Client: Which surface of the target, a cysteine proteinase inhibitor from Pentapetalae, does my 66-residue minibinder cover?

Target: MATLGGATPSSQNSTEIDSLARFAVEEHNKKENALLEFAKVVKAKEQVVAGTMHHLTVEVIDAGAKKLYEAKVWVKPWLNFKELQEFKPAGDSA

Starting binder: SPSREELVEIFGEEMADLVQRAIDVMEENGWPTDYTREDLEAMRDYWASDEGMEWKAAFRRRVENA

Predicted complex (target, then binder):
């Protein structure tokens, strides 16, 4: 049975959230040989699953233009583990 | 993914059910579920720490209210 996947606004401080967003941009850049520049986190939600899935709306600079991306970063705090699960242009929300 | 019996052994019946629901959400979204016994025991042990107690409370609340 699926839960509704209710992500809630992040209660973590902005430093930790910024770190996750930078991680997402860096991982994306490495994977795609891209040069996106992290600008700021516009929105952050967290979803408690088997770990925490962070849903981040990230503003980046892409060739001088501002763009929004949706990132999903999976964190298992008991292992100090994080991994980028998704990084896509914003606007694909259901 | 771990068996229900293994989850009960590690977490107890109530928490095992909540962990199972959380893993089901991972599977439904296509996210990894390759949890080893060591991973799960580390999760349980983390819950006993000061930092982990907050995480566990949030986990219980959100899974129960989902």
């Amino acid at each position: 049975m699926a839960t509704l996947g209710g992500a809630t606004p992040s209660s973590q401080n902005s430093t930790e959230i910024d770190s996750l967003a930078r991680f997402a941009v860096e991982e994306h850049n490495k994977k795609e040989n891209a040069l996106l520049e992290f600008a700021k986190v516009v929105k952050a939600k967290e979803q408690v699953v088997a770990g925490t899935m962070h849903h981040l709306t990230v503003e980046v600079i892409d060739a001088g233009a501002k763009k929004l991306y949706e990132a999903k970063v999976w964190v298992k705090p008991w292992l100090n583990f994080k991994e980028l699960q998704e990084f896509k242009p914003a606007g694909d929300s259901a | 993914s771990p068996s229900r019996e293994e989850l009960v052994e590690i977490f107890g019946e109530e928490m095992a059910d909540l962990v199972q629901r959380a893993i089901d959400v991972m599977e439904e979204n296509g996210w990894p579920t390759d949890y080893t016994r060591e991973d799960l025991e580390a999760m349980r042990d983390y819950w006993a720490s000061d930092e982990g107690m907050e995480w566990k409370a949030a986990f219980r609340r959100r899974v129960e209210n989902a």

Consultant: It covers several strands and the target loops around Val49 and Trp78, a largely nonpolar surface with Lys76 among its charged residues. The structures and binding effects here are model predictions, so experiments might show something different.

Client: Say the mutant with binder Glu28 to Asp and Tyr46 to His beats the starting design. Do you agree?

Consultant: I disagree; predicted binding is about equal. Position 28 has no lasting target contact either way. In helix 3, Tyr46 lies against target Pro77 and Trp78, while the smaller histidine keeps only Trp78, which may be enough. We keep the starting design.

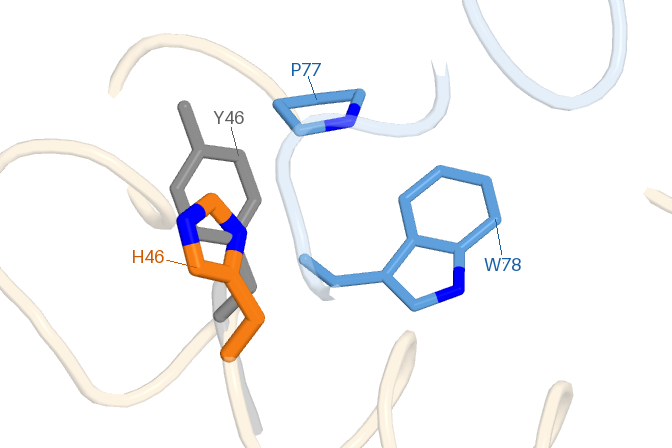
Tyr46 to His beside target Pro77 and Trp78, with the old side chain gray, the new one orange and target residues blue. Throughout, dashed lines are the polar contacts of just the one model drawn; only those that persist from model to model count as bonds in the text.

Client: Does Ala58 to Phe strengthen binding?

Consultant: No, predicted binding stays about the same, so we leave it out. The alanine in helix 4 makes no steady contact, whereas the ring reaches target Gly6, Pro9 and Val48. Binder Arg62 loses its hydrogen bond to target Thr8, perhaps offsetting that gain.

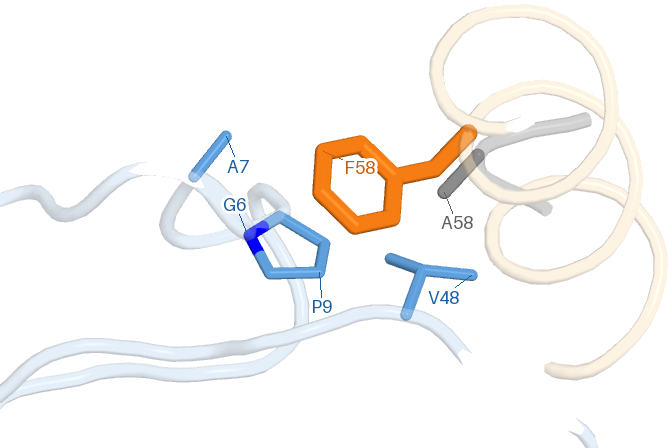
Ala58 to Phe with target Gly6, Ala7, Pro9 and Val48.

Client: Is Glu28 to Leu with Trp55 to Ala better, worse or a tie?

Consultant: A predicted tie, so the starting design stays. Position 28 remains off the interface. Trp55, in helix 4, rests against target Gly51, Pro77 and Trp78 and hydrogen-bonds to Thr52. Alanine loses all of that, and the contacts don't explain why it costs so little.

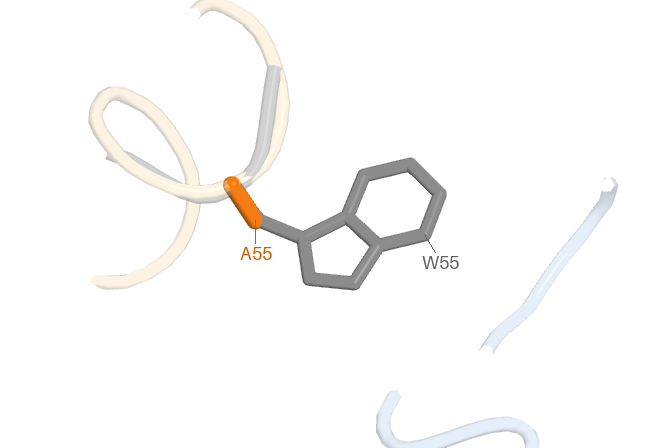
Trp55 to Ala, with the old binder laid onto the new pose and no target residue close enough to draw.

Client: Is binding gained or reduced with Val25 to Leu and Met43 to Tyr?

Consultant: Greatly reduced in the prediction, with no reliable placement of the binder. Val25 in helix 2 touches target Val49, and Met43 in helix 3 touches target Trp78. Either larger side chain might disturb the fit, so we keep neither.

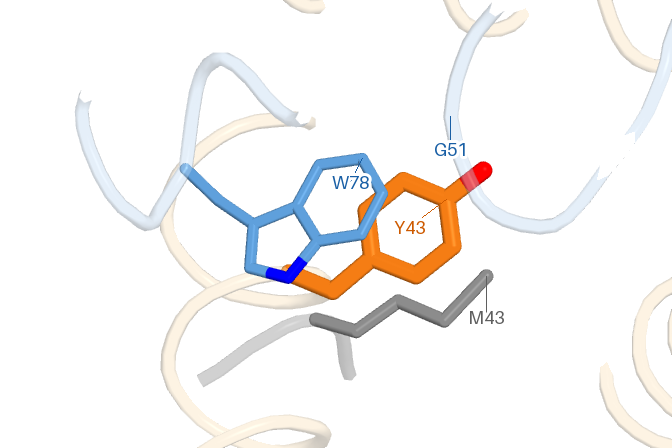
Met43 to Tyr near target Gly51 and Trp78.

Client: Suppose I claim that Arg62 to Glu with Ala66 to Gln makes a better binder.

Consultant: I agree, it is predicted to bind better and becomes the best design so far. Arg62, in helix 4, has a hydrogen bond to target Thr8 and a salt bridge to target Glu46. Glutamate gives those up, keeps touching target Val48, and meets Gly6 and Ala7, hydrogen-bonding to the latter's backbone. At the binder's tip, Gln66 trades alanine's contact with target Thr3 for a hydrogen bond to the Gly5 backbone. These polar side chains may suit the target's exposed N-terminal backbone, though they share the credit.

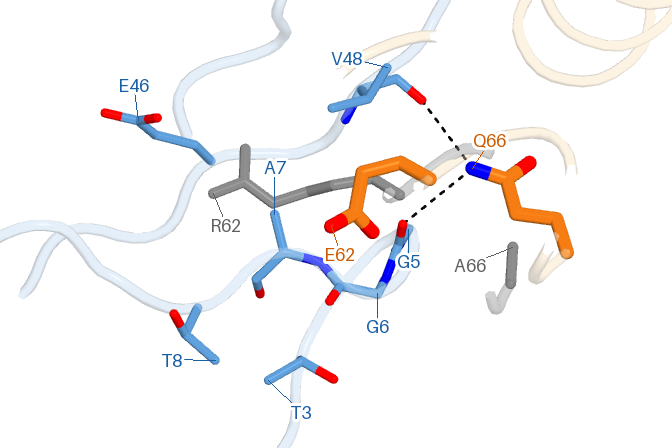
Arg62 to Glu and Ala66 to Gln with target Thr3, Gly5, Gly6, Ala7, Thr8, Glu46 and Val48.

Client: Do Ala42 to Ser and Met43 to Leu strengthen binding further?

Consultant: No, predicted binding gets much weaker, and the pose becomes uncertain. Ala42, in helix 3, just grazes target Trp78 and Leu79. Serine adds polarity beside those greasy residues, and branched leucine may fit Trp78 less well than flexible methionine. Both are dropped.

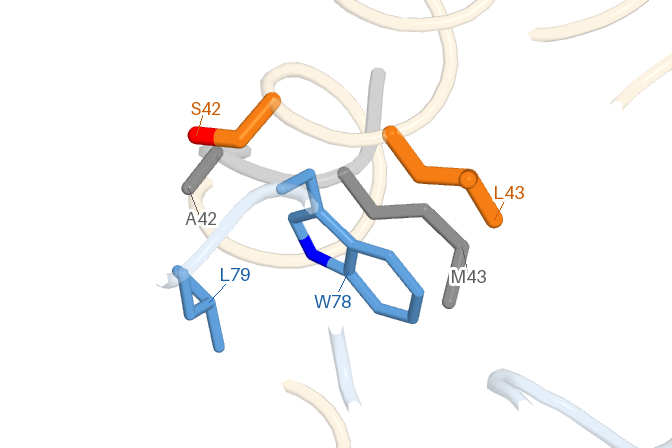
Ala42 to Ser and Met43 to Leu beside target Trp78 and Leu79.

Client: How would you tag Asp39 to Met with Gln66 to Leu: better, worse or tie?

Consultant: Far worse by prediction, with no dependable pose. Asp39, in helix 3, forms a salt bridge with target Lys76 and hydrogen bonds with Trp78, while Gln66 bonds to the target backbone. Both replacements are nonpolar and cannot replace those side-chain bonds, which plausibly explains the loss.

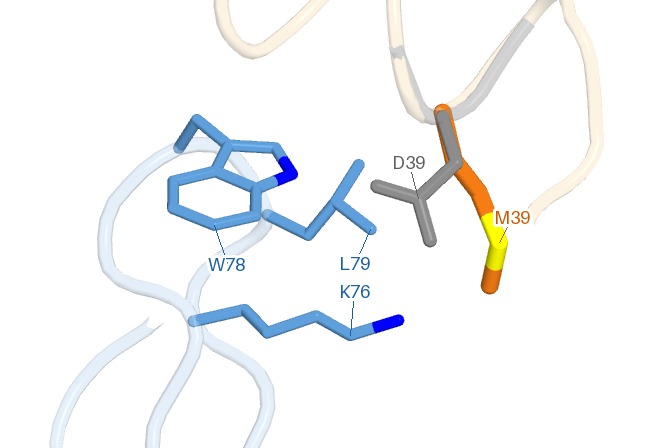
Asp39 to Met, laid onto the earlier design's pose, with target Lys76, Trp78 and Leu79.

Client: With Ala42 to Leu and Tyr46 to Leu, is binding gained or reduced?

Consultant: The prediction is sharply reduced binding, without a settled pose. Leu42 might crowd target Trp78 and Leu79, and Leu46 removes the flat ring lying on target Pro77 and Trp78. I can't separate the two effects.

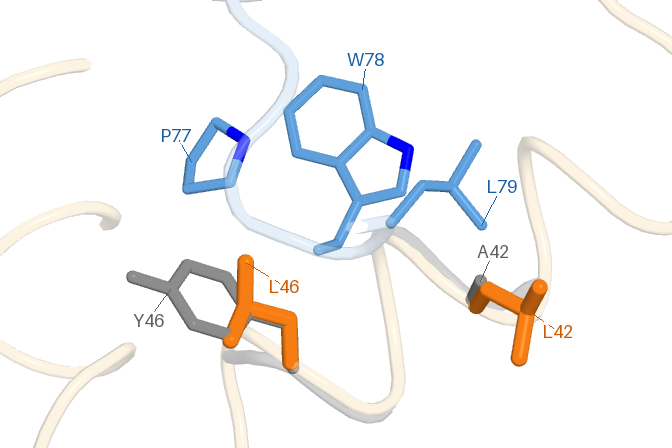
Tyr46 to Leu and Ala42 to Leu, laid onto the earlier design's pose, with target Pro77, Trp78 and Leu79.

Client: The Ala42 to Phe, Phe59 to Glu mutant beats the best design so far. Agree or disagree?

Consultant: Disagree; it is expected to bind far worse, and its placement is unclear. Phe59, in helix 4, covers target Val48, where a charged glutamate is probably a poor substitute. A ring replacing the small Ala42 could also be responsible.

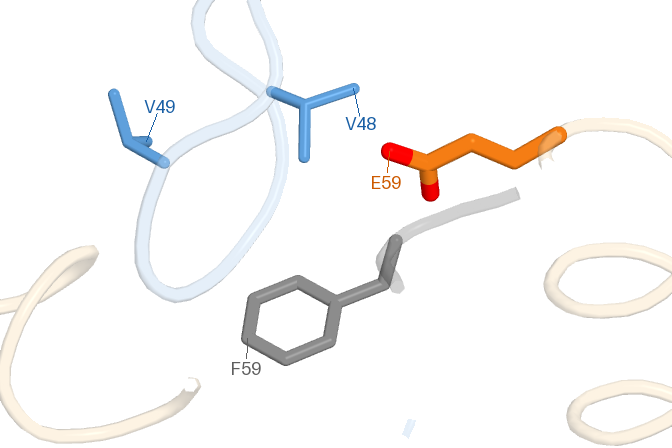
Phe59 to Glu, laid onto the earlier design's pose, near target Val48 and Val49.

Client: Does Asp39 to Trp alone strengthen binding?

Consultant: No, computed binding is much weaker, with no trustworthy pose. This time the loss belongs to position 39. A bulky indole cannot form aspartate's salt bridge with target Lys76, and probably fits badly beside target Trp78. Asp39 stays for this round.

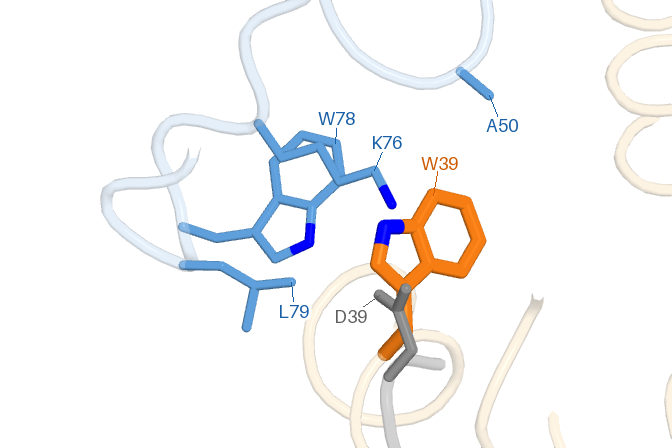
Asp39 to Trp with target Ala50, Lys76, Trp78 and Leu79.

Client: Better, worse or tie for Val63 to Ile?

Consultant: Better, the prediction says, making this the best design so far. Both side chains, in helix 4, only brush target Val48, and binder Trp31 loses a contact with target Val49. The extra carbon may improve the nonpolar fit, but the contacts don't show a clear reason.

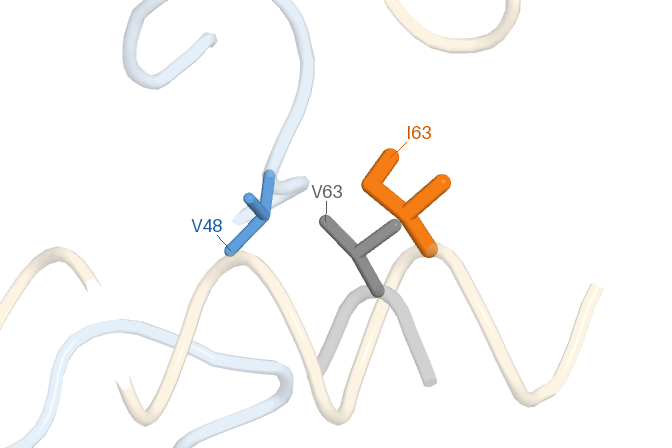
Val63 to Ile beside target Val48.

Client: Is binding gained or reduced with Glu27 to Arg and Ala58 to Val?

Consultant: Gained, as modelled, and both carry forward. Position 27, in helix 2, has no steady target contact before or after. Val58 now lightly touches target Val48, and binder Ile63 settles against the same residue. Snugger nonpolar packing may help, though phenylalanine at 58 also reaches Val48 and only ties, and the charge reversal at 27 could contribute.

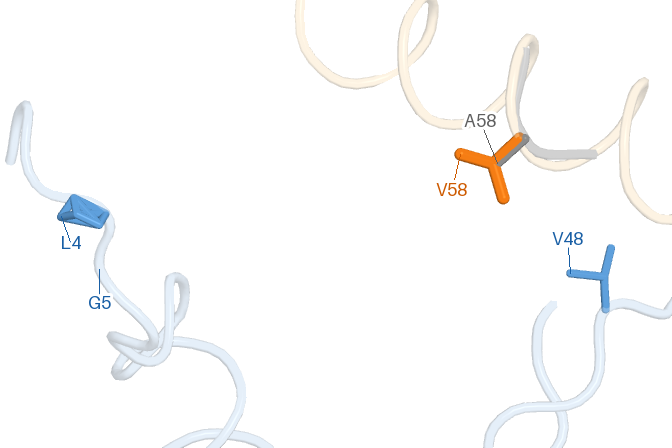
Ala58 to Val with target Leu4, Gly5 and Val48.

Client: Would you agree that Trp31 to Ile with Tyr46 to Phe improves on that?

Consultant: I disagree; it is predicted to bind far worse and finds no convincing pose. From a binder loop, Trp31 spreads across target Gln47, Met53, His55, Lys72 and Gln85, an area isoleucine could hardly cover. Phe46 loses only a hydroxyl, so I suspect position 31, although neither mutation appears alone.

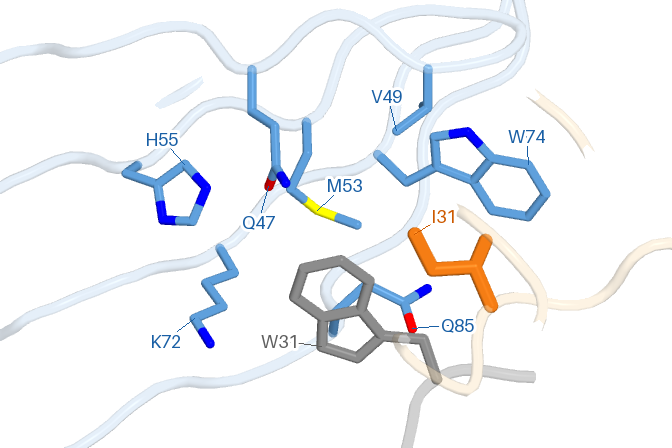
Trp31 to Ile with target Gln47, Val49, Met53, His55, Lys72, Trp74 and Gln85.

Client: Do Ala22 to Gln and Ala42 to Gly strengthen binding?

Consultant: No, predicted binding falls steeply, leaving the pose in doubt. Ala22, in helix 2, sits against target Val49 and Ala50, where a long polar side chain may not fit. Glycine removes the methyl near target Trp78 and may loosen helix 3. We keep both alanines.

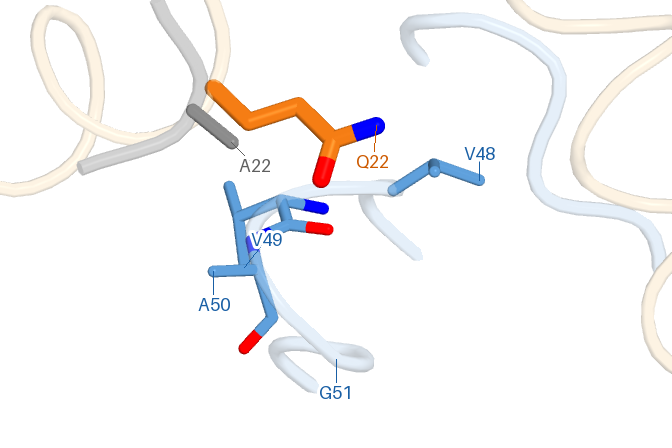
Ala22 to Gln near target Val48, Val49, Ala50 and Gly51.

Client: Which tag goes on Asp39 to Asn with Leu40 to Phe: better, worse or tie?

Consultant: Better in the prediction, so it becomes the best design so far. Asparagine replaces the salt bridge to target Lys76 with a hydrogen bond and retains the bonds to Trp78, suggesting that a compact polar group matters more than charge. Position 40 makes no steady target contact either way, but Phe40 could act through the binder's fold, so neither gets sole credit. Binder Ala42 now rests on target Trp78 and binder Trp31 regains Val49, while binder Ala22 loses its contact with target Ala50 and binder Tyr35 its hydrogen bond there.

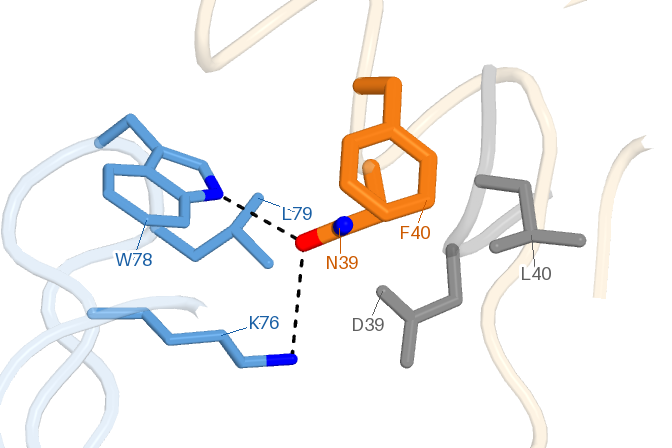
Asp39 to Asn and Leu40 to Phe with target Lys76, Trp78 and Leu79.

Client: Is binding gained or reduced with Asn39 to Arg and Glu54 to Met?

Consultant: Heavily reduced, according to a prediction with no secure pose. Glu54, in helix 4, has no steady target contact, so position 39 is the likelier cause. Arginine would swap asparagine's short hydrogen-bonding group for a long, positive one beside target Lys76. Neither mutation is kept.

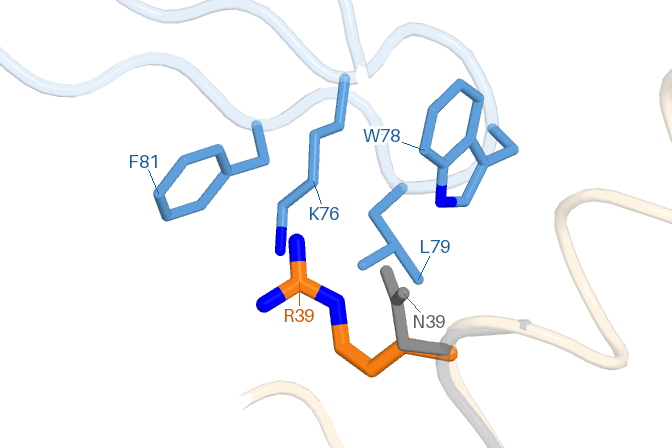
Asn39 to Arg, laid onto the earlier design's pose, with target Lys76, Trp78, Leu79 and Phe81.

Client: I claim Met43 to Phe gives a better binder. Do you agree?

Consultant: I disagree; predicted binding is far worse. Phenylalanine still touches target Trp78, as methionine does, but binder Ala42 loses its contact there. The rigid ring may displace that tryptophan or the helix. Together with the tyrosine and leucine mutants, this suggests the spot suits a slender, flexible side chain.

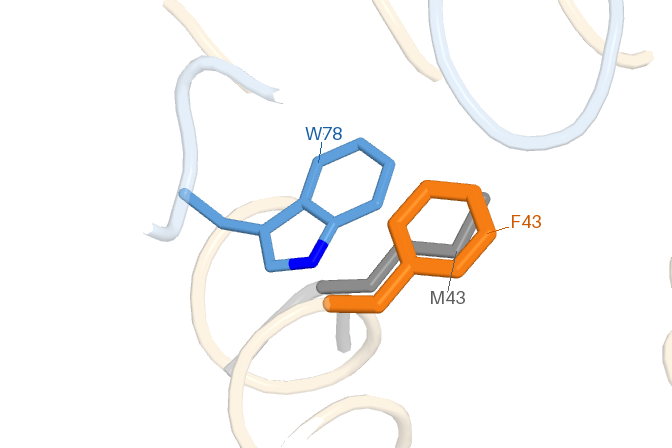
Met43 to Phe against target Trp78.

Client: Which design is best overall?

Consultant: The one combining Glu27 to Arg, Asp39 to Asn, Leu40 to Phe, Ala58 to Val, Arg62 to Glu, Val63 to Ile and Ala66 to Gln. It is predicted to bind far better than the start, with a confidently modelled interface.

Final binder: SPSREELVEIFGEEMADLVQRAIDVMRENGWPTDYTRENFEAMRDYWASDEGMEWKAVFRREIENQ

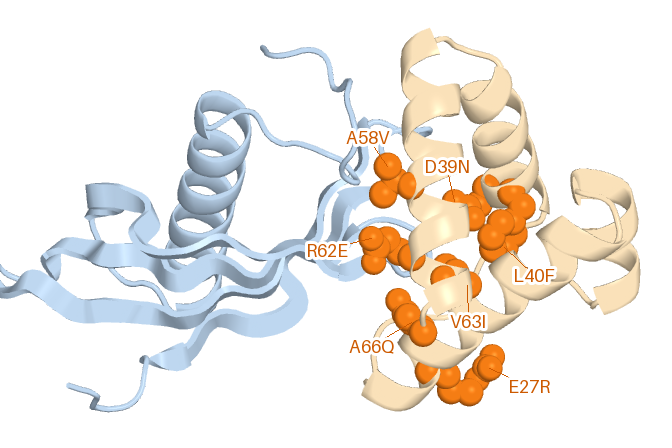
The whole final complex, with the target pale blue, the binder pale orange and side chains that differ from the start as orange spheres.

Client: So what does this target want from a binder?

Consultant: At the target's Lys76 and Trp78, the predictions favor a compact hydrogen-bonding residue at binder position 39, asparagine or aspartate, and flexible Met43. Alanine at 42 and a ring at 46 look prudent, though the evidence comes from paired mutations.

Around target Val48 and Val49, they favor nonpolar cover from binder Ala22, Met26, Phe59 and Ile63. Broad Trp31 lies across the target's strands, and binder Pro32 and Tyr35 meet target Trp74. Polar Glu62 and Gln66 are favored as a pair, with Gln66 bonding to the target's Val48 backbone in the final design.

Avoid long or bulky residues at 39 and rings at 43, and be wary of shrinking 31, enlarging 22 or putting a charge at 59. Contacts alone are an unreliable guide: the mutant lacking binder Trp55 loses its contacts there and the Phe58 mutant adds some, yet both are predicted to tie.